Engineer: A phenylalanine on a loop of our target, D-ribose pyranase, offers its ring to a 66-residue minibinder.

The target sequence is: MKKSGLLNPDLCYAIARLGHTDTWAVADCGLPIPEHVEIIDLALVFGIPTFEQVLNALKPEVVVEGAVIAEGAPERIREMVDTDVEVVTHEELKAQLAECAFVIRTGETTAYANVIFKSGVAF

The starting binder is: QAKTVNEFWASFGEHQERRLEAAGVTSESDPRYEEILQEHREYWRPKWEEFMARQRAEAEAARRQQ

Modelled complex:
Amino acid sequence: MKKSGLLNPDLCYAIARLGHTDTWAVADCGLPIPEHVEIIDLALVFGIPTFEQVLNALKPEVVVEGAVIAEGAPERIREMVDTDVEVVTHEELKAQLAECAFVIRTGETTAYANVIFKSGVAF
Amino acid sequence: QAKTVNEFWASFGEHQERRLEAAGVTSESDPRYEEILQEHREYWRPKWEEFMARQRAEAEAARRQQ
């Protein structure tokens, strides 16, 4: 049994398999996700978990080397991302989802609250 | 009508984008932004309940055909 950190087994499995330069996303509940992309669905009820709650739980568990957000993303989302950020159109962000290893769906109901991360190396 | 949970949430998101676009609201600093999001959540909450009720009814019907 894990002592602490992430408890969700599907999420733990997904992040443990990330290779260098793989991409993955944390998404608001309304982001359209291509059918072939694995969804880790954390949405519990409208608004829960928030984007912030999910990202704060992930930060100690992952290494990232880049991020992509859409124009119109809430400023608080940009402020939470501790790596270089590329801003793109929402349509461009949605198009990039096709290449993601997985997408984590939160209960966040705020529009455009999405980040695509690029997996880094711990060393 | 949505057939899957993923389709349901995608419909929610597409409708929200249309609401924001129709109102000309482009930023969360616009005071109408939170009002629109609150109205959107209230509009979609009963639709989620209907979707889930439909999913339960379909599952029950499938069991009876076994």

How do they meet?

Analyst: Every structure and effect we discuss is computed, and none is measured. That ring is target Phe46, met by the binder's Trp9 and Phe12 in helix 1 and Arg45 in helix 2. Both helices also reach the target loop from Thr109 to Tyr112. I flag target residues as such, and the rest are the binder's. Each mutant is compared with the working design, the best so far.

Engineer: Were the binder to carry phenylalanine in place of Asn6 and asparagine in place of Glu17, how would it fare?

Analyst: Likely worse than the start. In helix 1, Asn6 hydrogen-bonds to the target's Ile33 backbone and Arg105, and Glu17 to target His90. Phenylalanine lacks the amide for such bonds, and asparagine has less reach than glutamate. Either might matter, but the mutant cannot be placed reliably.

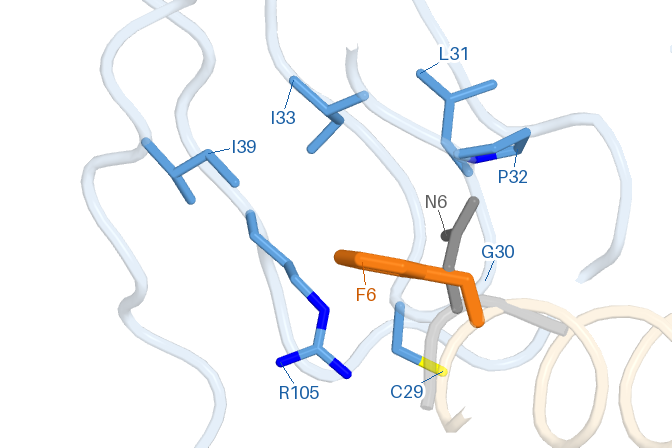
Phenylalanine (orange) in place of Asn6 (gray), with target residues including Ile33, Ile39 and Arg105 in blue and the old binder laid onto the new pose. Only one of the repeated predictions is pictured each time, with dashes for its possible hydrogen bonds; the discussion ignores those that don't recur across predictions.

Engineer: Briefly, what do arginine in place of Glu34 and glutamine in place of Trp48 do to binding?

Analyst: Essentially nothing, by prediction, so the start stays. In helix 2, position 34 has no lasting target contact and position 48 only grazes target Phe46, before and after. Elsewhere, Glu28 gains packing while Gln16, Leu37 and Arg45 lose some, perhaps an even trade.

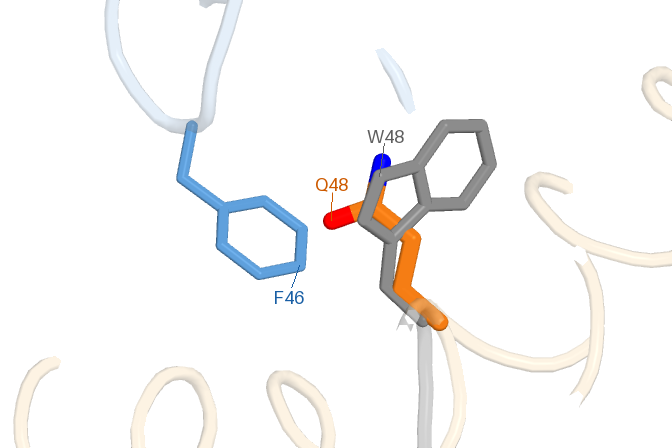
Glutamine in place of Trp48, beside target Phe46.

Engineer: Is it true that glycine in place of Gln16 and tryptophan in place of Arg45 would leave binding unaffected?

Analyst: No, predicted binding drops. Gln16 in helix 1 hydrogen-bonds to the backbone of target Thr109, and Arg45 rests against target Phe46. Glycine removes the bonding side chain and tends to loosen helices, while tryptophan adds bulk. The new arrangement is uncertain, and either could be responsible.

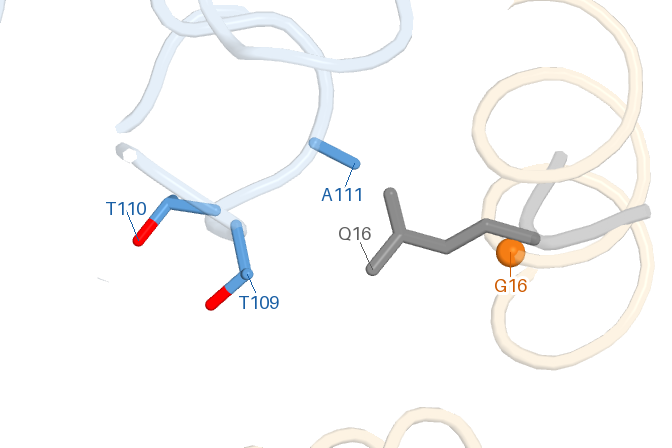
Glycine in place of Gln16, with target Thr109, Thr110 and Ala111.

Engineer: Is binding enhanced by aspartate in place of Asn6 and asparagine in place of Leu37?

Analyst: No, it is predicted to diminish, with no dependable pose. Aspartate keeps asparagine's shape but cannot donate a hydrogen bond, which the backbone of target Ile33 may require. Leu37 in helix 2 lies against target Thr110, where a polar replacement may fit less well.

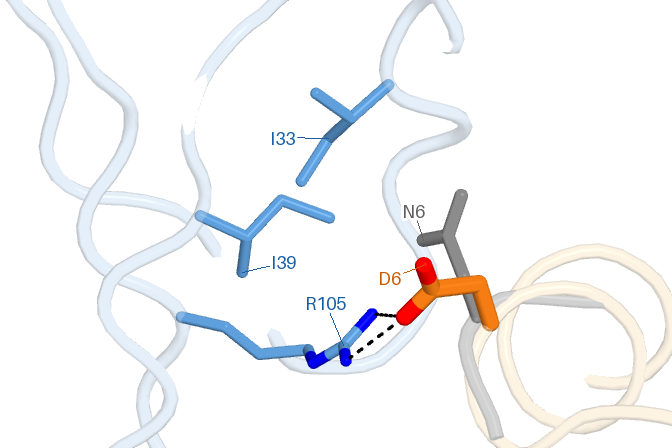
Aspartate in place of Asn6, with target Ile33, Ile39 and Arg105.

Engineer: Do glutamine in place of Asn6 and aspartate in place of Leu37 weaken or strengthen the association?

Analyst: They weaken it in the prediction, and the new contacts are unclear. Glutamine keeps the amide, but its extra carbon may misalign it with target Ile33 and Arg105. Aspartate puts a charge where leucine covers target Thr110. The start remains the working design.

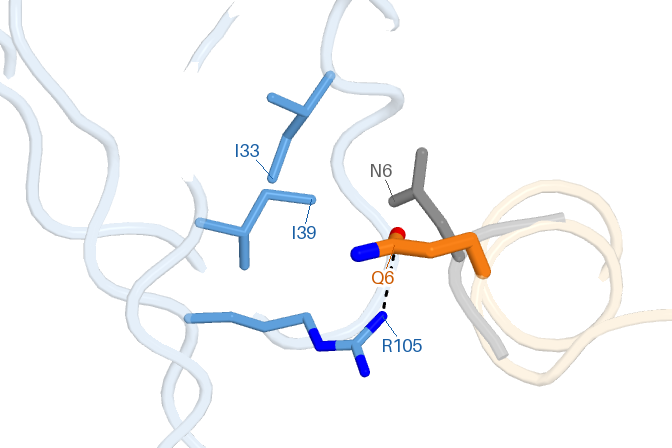
Glutamine in place of Asn6, with target Ile33, Ile39 and Arg105.

Engineer: With phenylalanine in place of Tyr33 and valine in place of Arg41, does the mutant retain, exceed or fall short of the working design's binding?

Analyst: It exceeds it by a large predicted margin, and both helix 2 substitutions carry forward. Tyr33 touches target Thr110 and hydrogen-bonds to the backbone of target Ala111. Phenylalanine gives up that bond and nestles against target Thr110, Ala111 and Tyr112. Valine likewise loses Arg41's hydrogen bond to target Thr109, but still touches that residue and adds target Phe46.

Meanwhile, Glu17 leaves target Tyr112 and forms a salt bridge with target Lys94, and Leu20 settles against that tyrosine. This patch seems to prefer nonpolar packing, though neither substitution can take the credit alone.

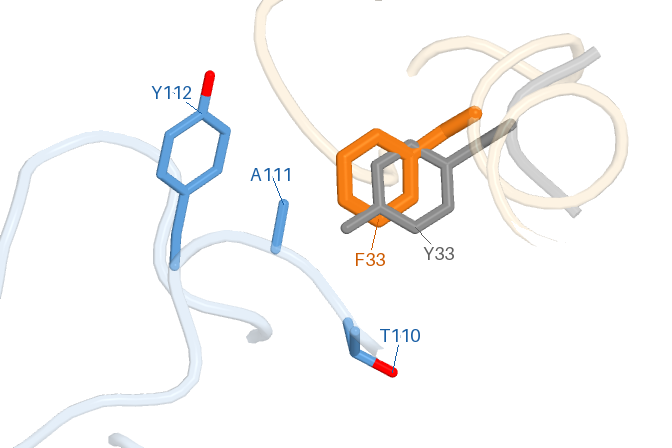
Phenylalanine in place of Tyr33, with target Thr110, Ala111 and Tyr112.

Engineer: How would this new working design fare with valine in place of Asn6 and threonine in place of Ala10?

Analyst: Likely worse. Valine keeps Asn6's contact with target Ile39 but loses the hydrogen bonds to target Ile33 and Arg105. One helical turn along, Ala10 sits against target Pro32, whereas threonine only brushes target Gly30 and Pro32. Both losses plausibly contribute.

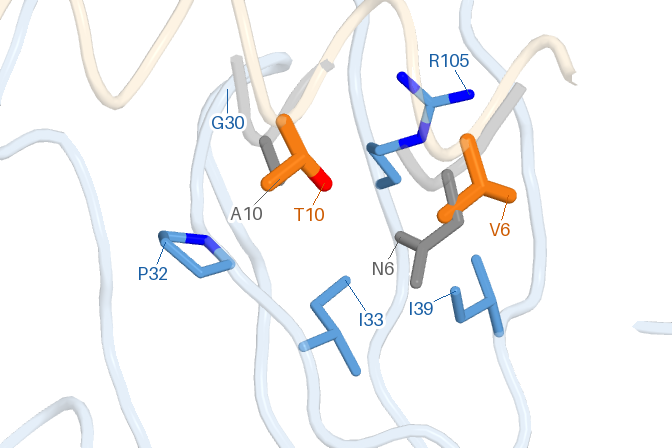
Valine in place of Asn6 and threonine in place of Ala10, with target Pro32, Ile33, Ile39 and Arg105.

Engineer: In short, what about tyrosine in place of Thr26 and isoleucine in place of Trp48?

Analyst: They impair predicted binding. Either residue at loop position 26 merely skims target Gly72 and Tyr112. Trp48 leans on target Phe46 in this working design, and so does isoleucine. Phe33 loses touch with target Ala111, but contacts at the substituted positions offer no explanation.

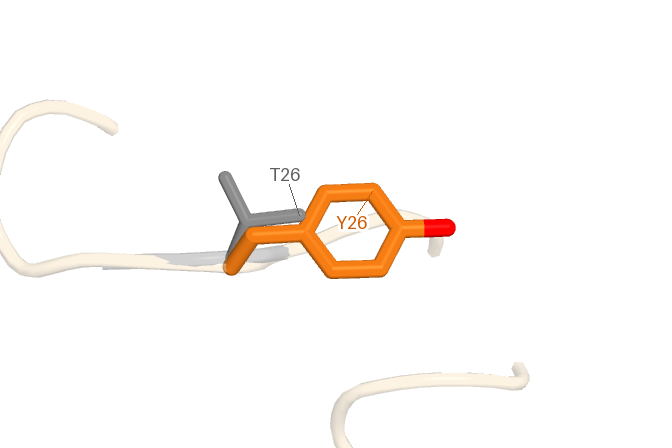
Tyrosine in place of Thr26, with no target residue close enough to draw.

Engineer: Would binding be unaffected by arginine in place of Trp9 and isoleucine in place of Trp44?

Analyst: No, it is expected to drop sharply, and no trustworthy pose emerges. Trp9 spans target Cys29, Phe46 and Arg105, while Trp44 in helix 2 hardly reaches target Phe46. Swapping a broad ring for a positive charge near target Arg105 is the likelier cause, though Trp44 might support the binder's fold.

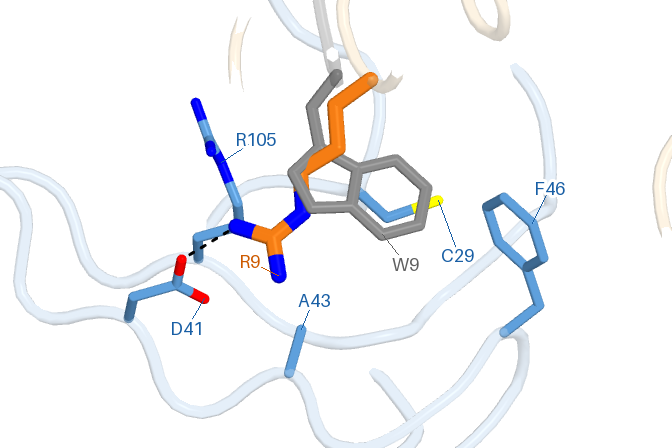
Arginine in place of Trp9, with target Cys29, Asp41, Ala43, Phe46 and Arg105.

Engineer: Do serine in place of Val5 and leucine in place of Trp48 enhance binding?

Analyst: Yes, modelled binding is enhanced, and both join the working design. Val5 in helix 1 grazes target Asp41 and Arg105, and serine only the aspartate. Leucine preserves the contact with target Phe46. A small polar residue may suit that charged edge, but the contacts change too little to explain the gain.

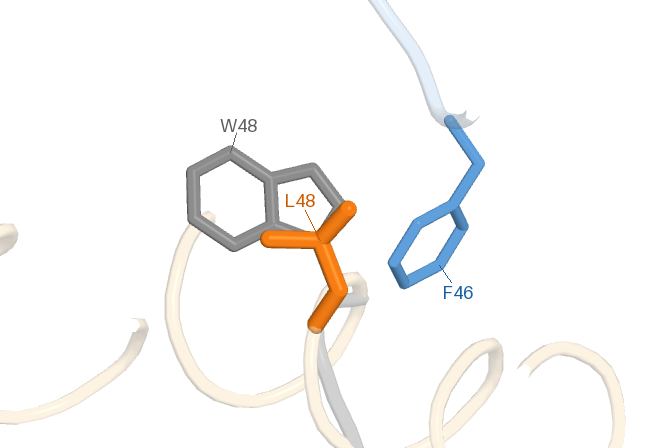
Leucine in place of Trp48, beside target Phe46.

Engineer: Is the association weakened or strengthened by glutamine in place of Asn6 together with alanine in place of Glu17?

Analyst: Greatly weakened, the prediction says, with no settled placement. Glutamine again lengthens the side chain that links target Ile33 and Arg105. Alanine can supply neither Glu17's hydrogen bond to target His90 nor its salt bridge with target Lys94, so separate polar anchors may be failing together.

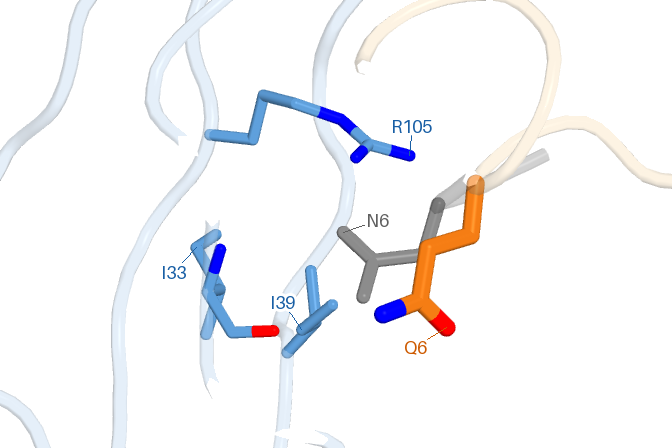
Glutamine in place of Asn6, near target Ile33, Ile39 and Arg105.

Engineer: Does a mutant with leucine in place of Asn6 and methionine in place of Glu28 match, exceed or fall short of the working design?

Analyst: It falls far short in predicted binding. Leucine is about asparagine's size but cannot reproduce its hydrogen bonds. Glu28, in the binder's loop, lies against target Pro74 and hydrogen-bonds to the backbone of target Glu75, a role methionine suits poorly. Lost polar contacts are a plausible cause, though the mutant's geometry is uncertain.

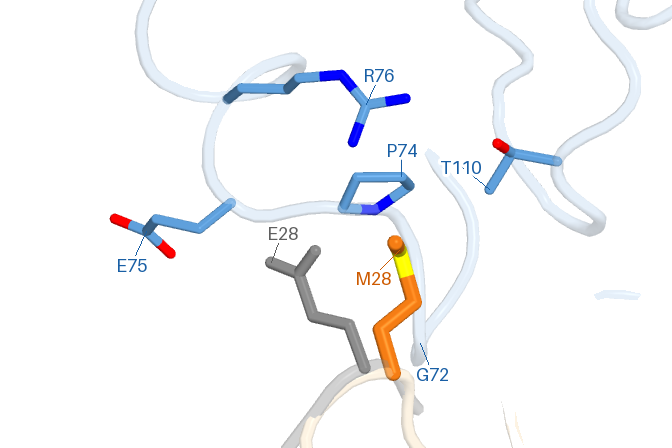
Methionine in place of Glu28, with target Pro74, Glu75 and Arg76.

Engineer: Suppose the binder carries lysine in place of Glu17 and tyrosine in place of Leu48. How does it fare?

Analyst: Likely worse than the working design. Lysine lies along target His90 and Tyr112, without glutamate's hydrogen bond or salt bridge. Tyrosine still meets target Phe46, but Leu20 and Phe33 lose target Tyr112, and Phe33 also loses target Ala111. Although target Glu91 is nearby, a negative charge facing target Lys94 seems preferable.

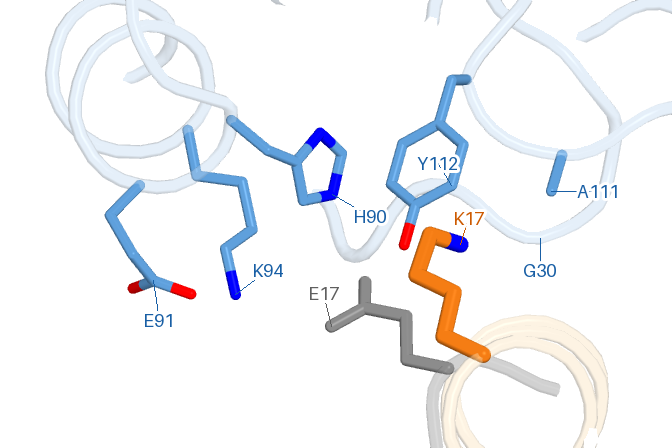
Lysine in place of Glu17, with target His90, Glu91, Lys94 and Tyr112.

Engineer: Briefly, how do isoleucine in place of Trp9 and phenylalanine in place of Arg45 affect binding?

Analyst: They are predicted to impair it severely. Both original residues touch target Phe46, and their replacements cannot be located with confidence. Isoleucine is nonpolar but lacks tryptophan's flat surface, so shape may count at position 9, although the effect of position 45 cannot be separated.

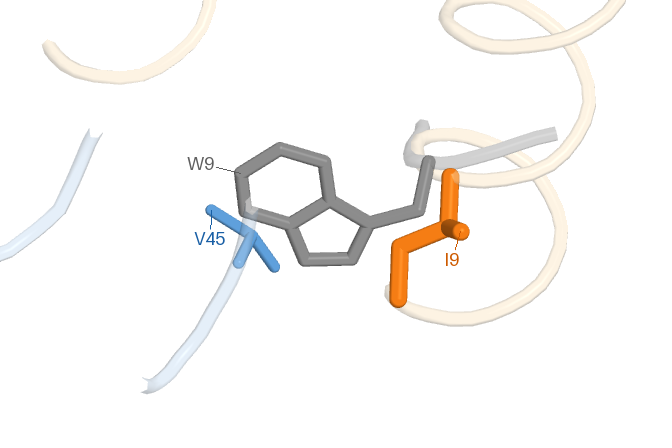
Isoleucine in place of Trp9, with target Val45 and the old binder laid onto the new pose.

Engineer: Is it true that histidine in place of Gly13 and methionine in place of Arg45 would leave binding as it is?

Analyst: No, computed binding falls steeply, and the pose is unreliable. Gly13 in helix 1 just reaches target Gly30, so there may be no room for a histidine ring. Methionine also removes the charge of Arg45, beside target Phe46, which leaves the cause open.

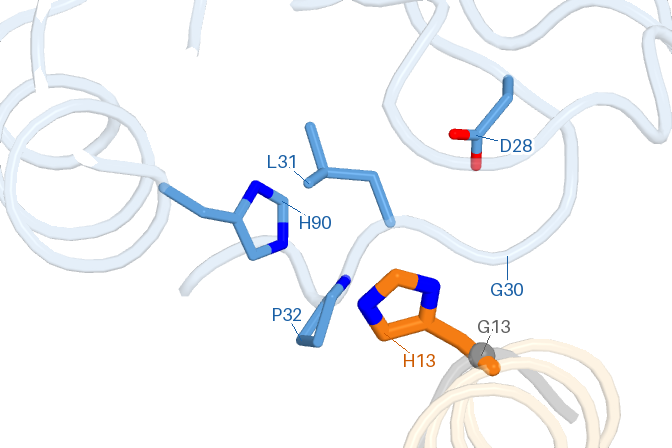
Histidine in place of Gly13, with target Gly30, Leu31, Pro32 and His90.

Engineer: Is binding enhanced with serine in place of Ala10 and glutamine in place of Met52?

Analyst: Yes, by prediction, and both are kept. Serine stays small and preserves alanine's fit against target Pro32. In helix 2, Met52 has no consistent target contact, while glutamine lightly touches target Leu44. These small differences do not clearly account for the improvement.

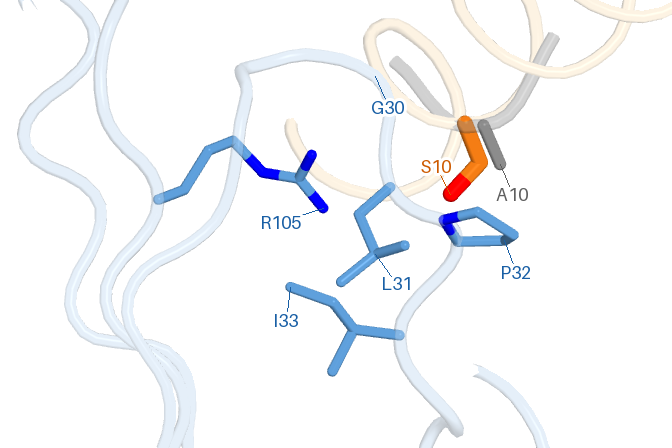
Serine in place of Ala10, with target Gly30, Pro32 and Ile33.

Engineer: Do aspartate in place of Trp9 and tyrosine in place of Glu17 strengthen or weaken the association?

Analyst: They weaken the modelled association greatly, leaving no credible pose. Trp9 by now covers target Cys29, Ala43, Phe46 and Arg105, a surface that a short, charged aspartate is unlikely to fill. Tyrosine cannot replace Glu17's salt bridge with target Lys94. Neither substitution is kept.

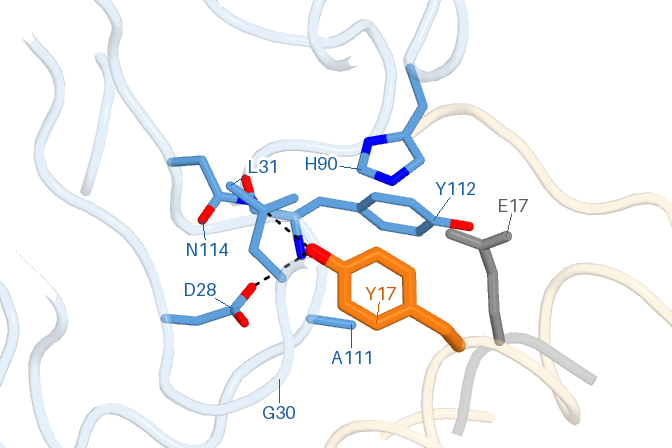
Tyrosine in place of Glu17, with target His90, Ala111 and Tyr112.

Engineer: Which design comes out best overall?

Analyst: The one carrying Ser5, Ser10, Phe33, Val41, Leu48 and Gln52. It is predicted to bind far better than the start, with a confidently modelled interface.

Its sequence is: QAKTSNEFWSSFGEHQERRLEAAGVTSESDPRFEEILQEHVEYWRPKLEEFQARQRAEAEAARRQQ

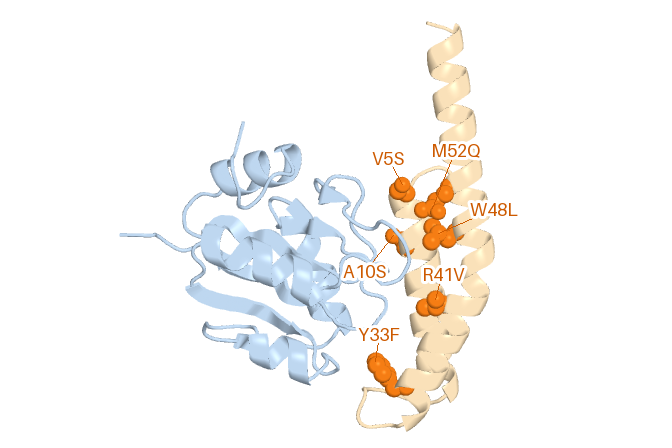
The whole final complex, with the target pale blue, the binder pale orange and side chains that differ from the start as orange spheres.

Engineer: So what does this target want from a binder?

Analyst: The substitutions come in pairs, so preferences at single positions are inferences. In helix 1, the predictions favor a broad aromatic at position 9 against target Phe46, and a short amide at 6 for the target's Ile33 backbone and Arg105. They also favor glutamate at 17 for target His90 and Lys94, and small residues at 10 and 13 beside target Pro32 and Gly30. Gln16 and Glu28 add hydrogen bonds to the target's backbone.

In helix 2, they favor nonpolar side chains: Phe33, Leu37 and Val41 along the target loop from Thr109 to Tyr112, with Val41 and Leu48 against target Phe46. They argue against replacing Asn6, even with a close relative, giving up the Trp9 ring, removing or reversing the charge at 17, making 37 polar, or adding bulk at 13.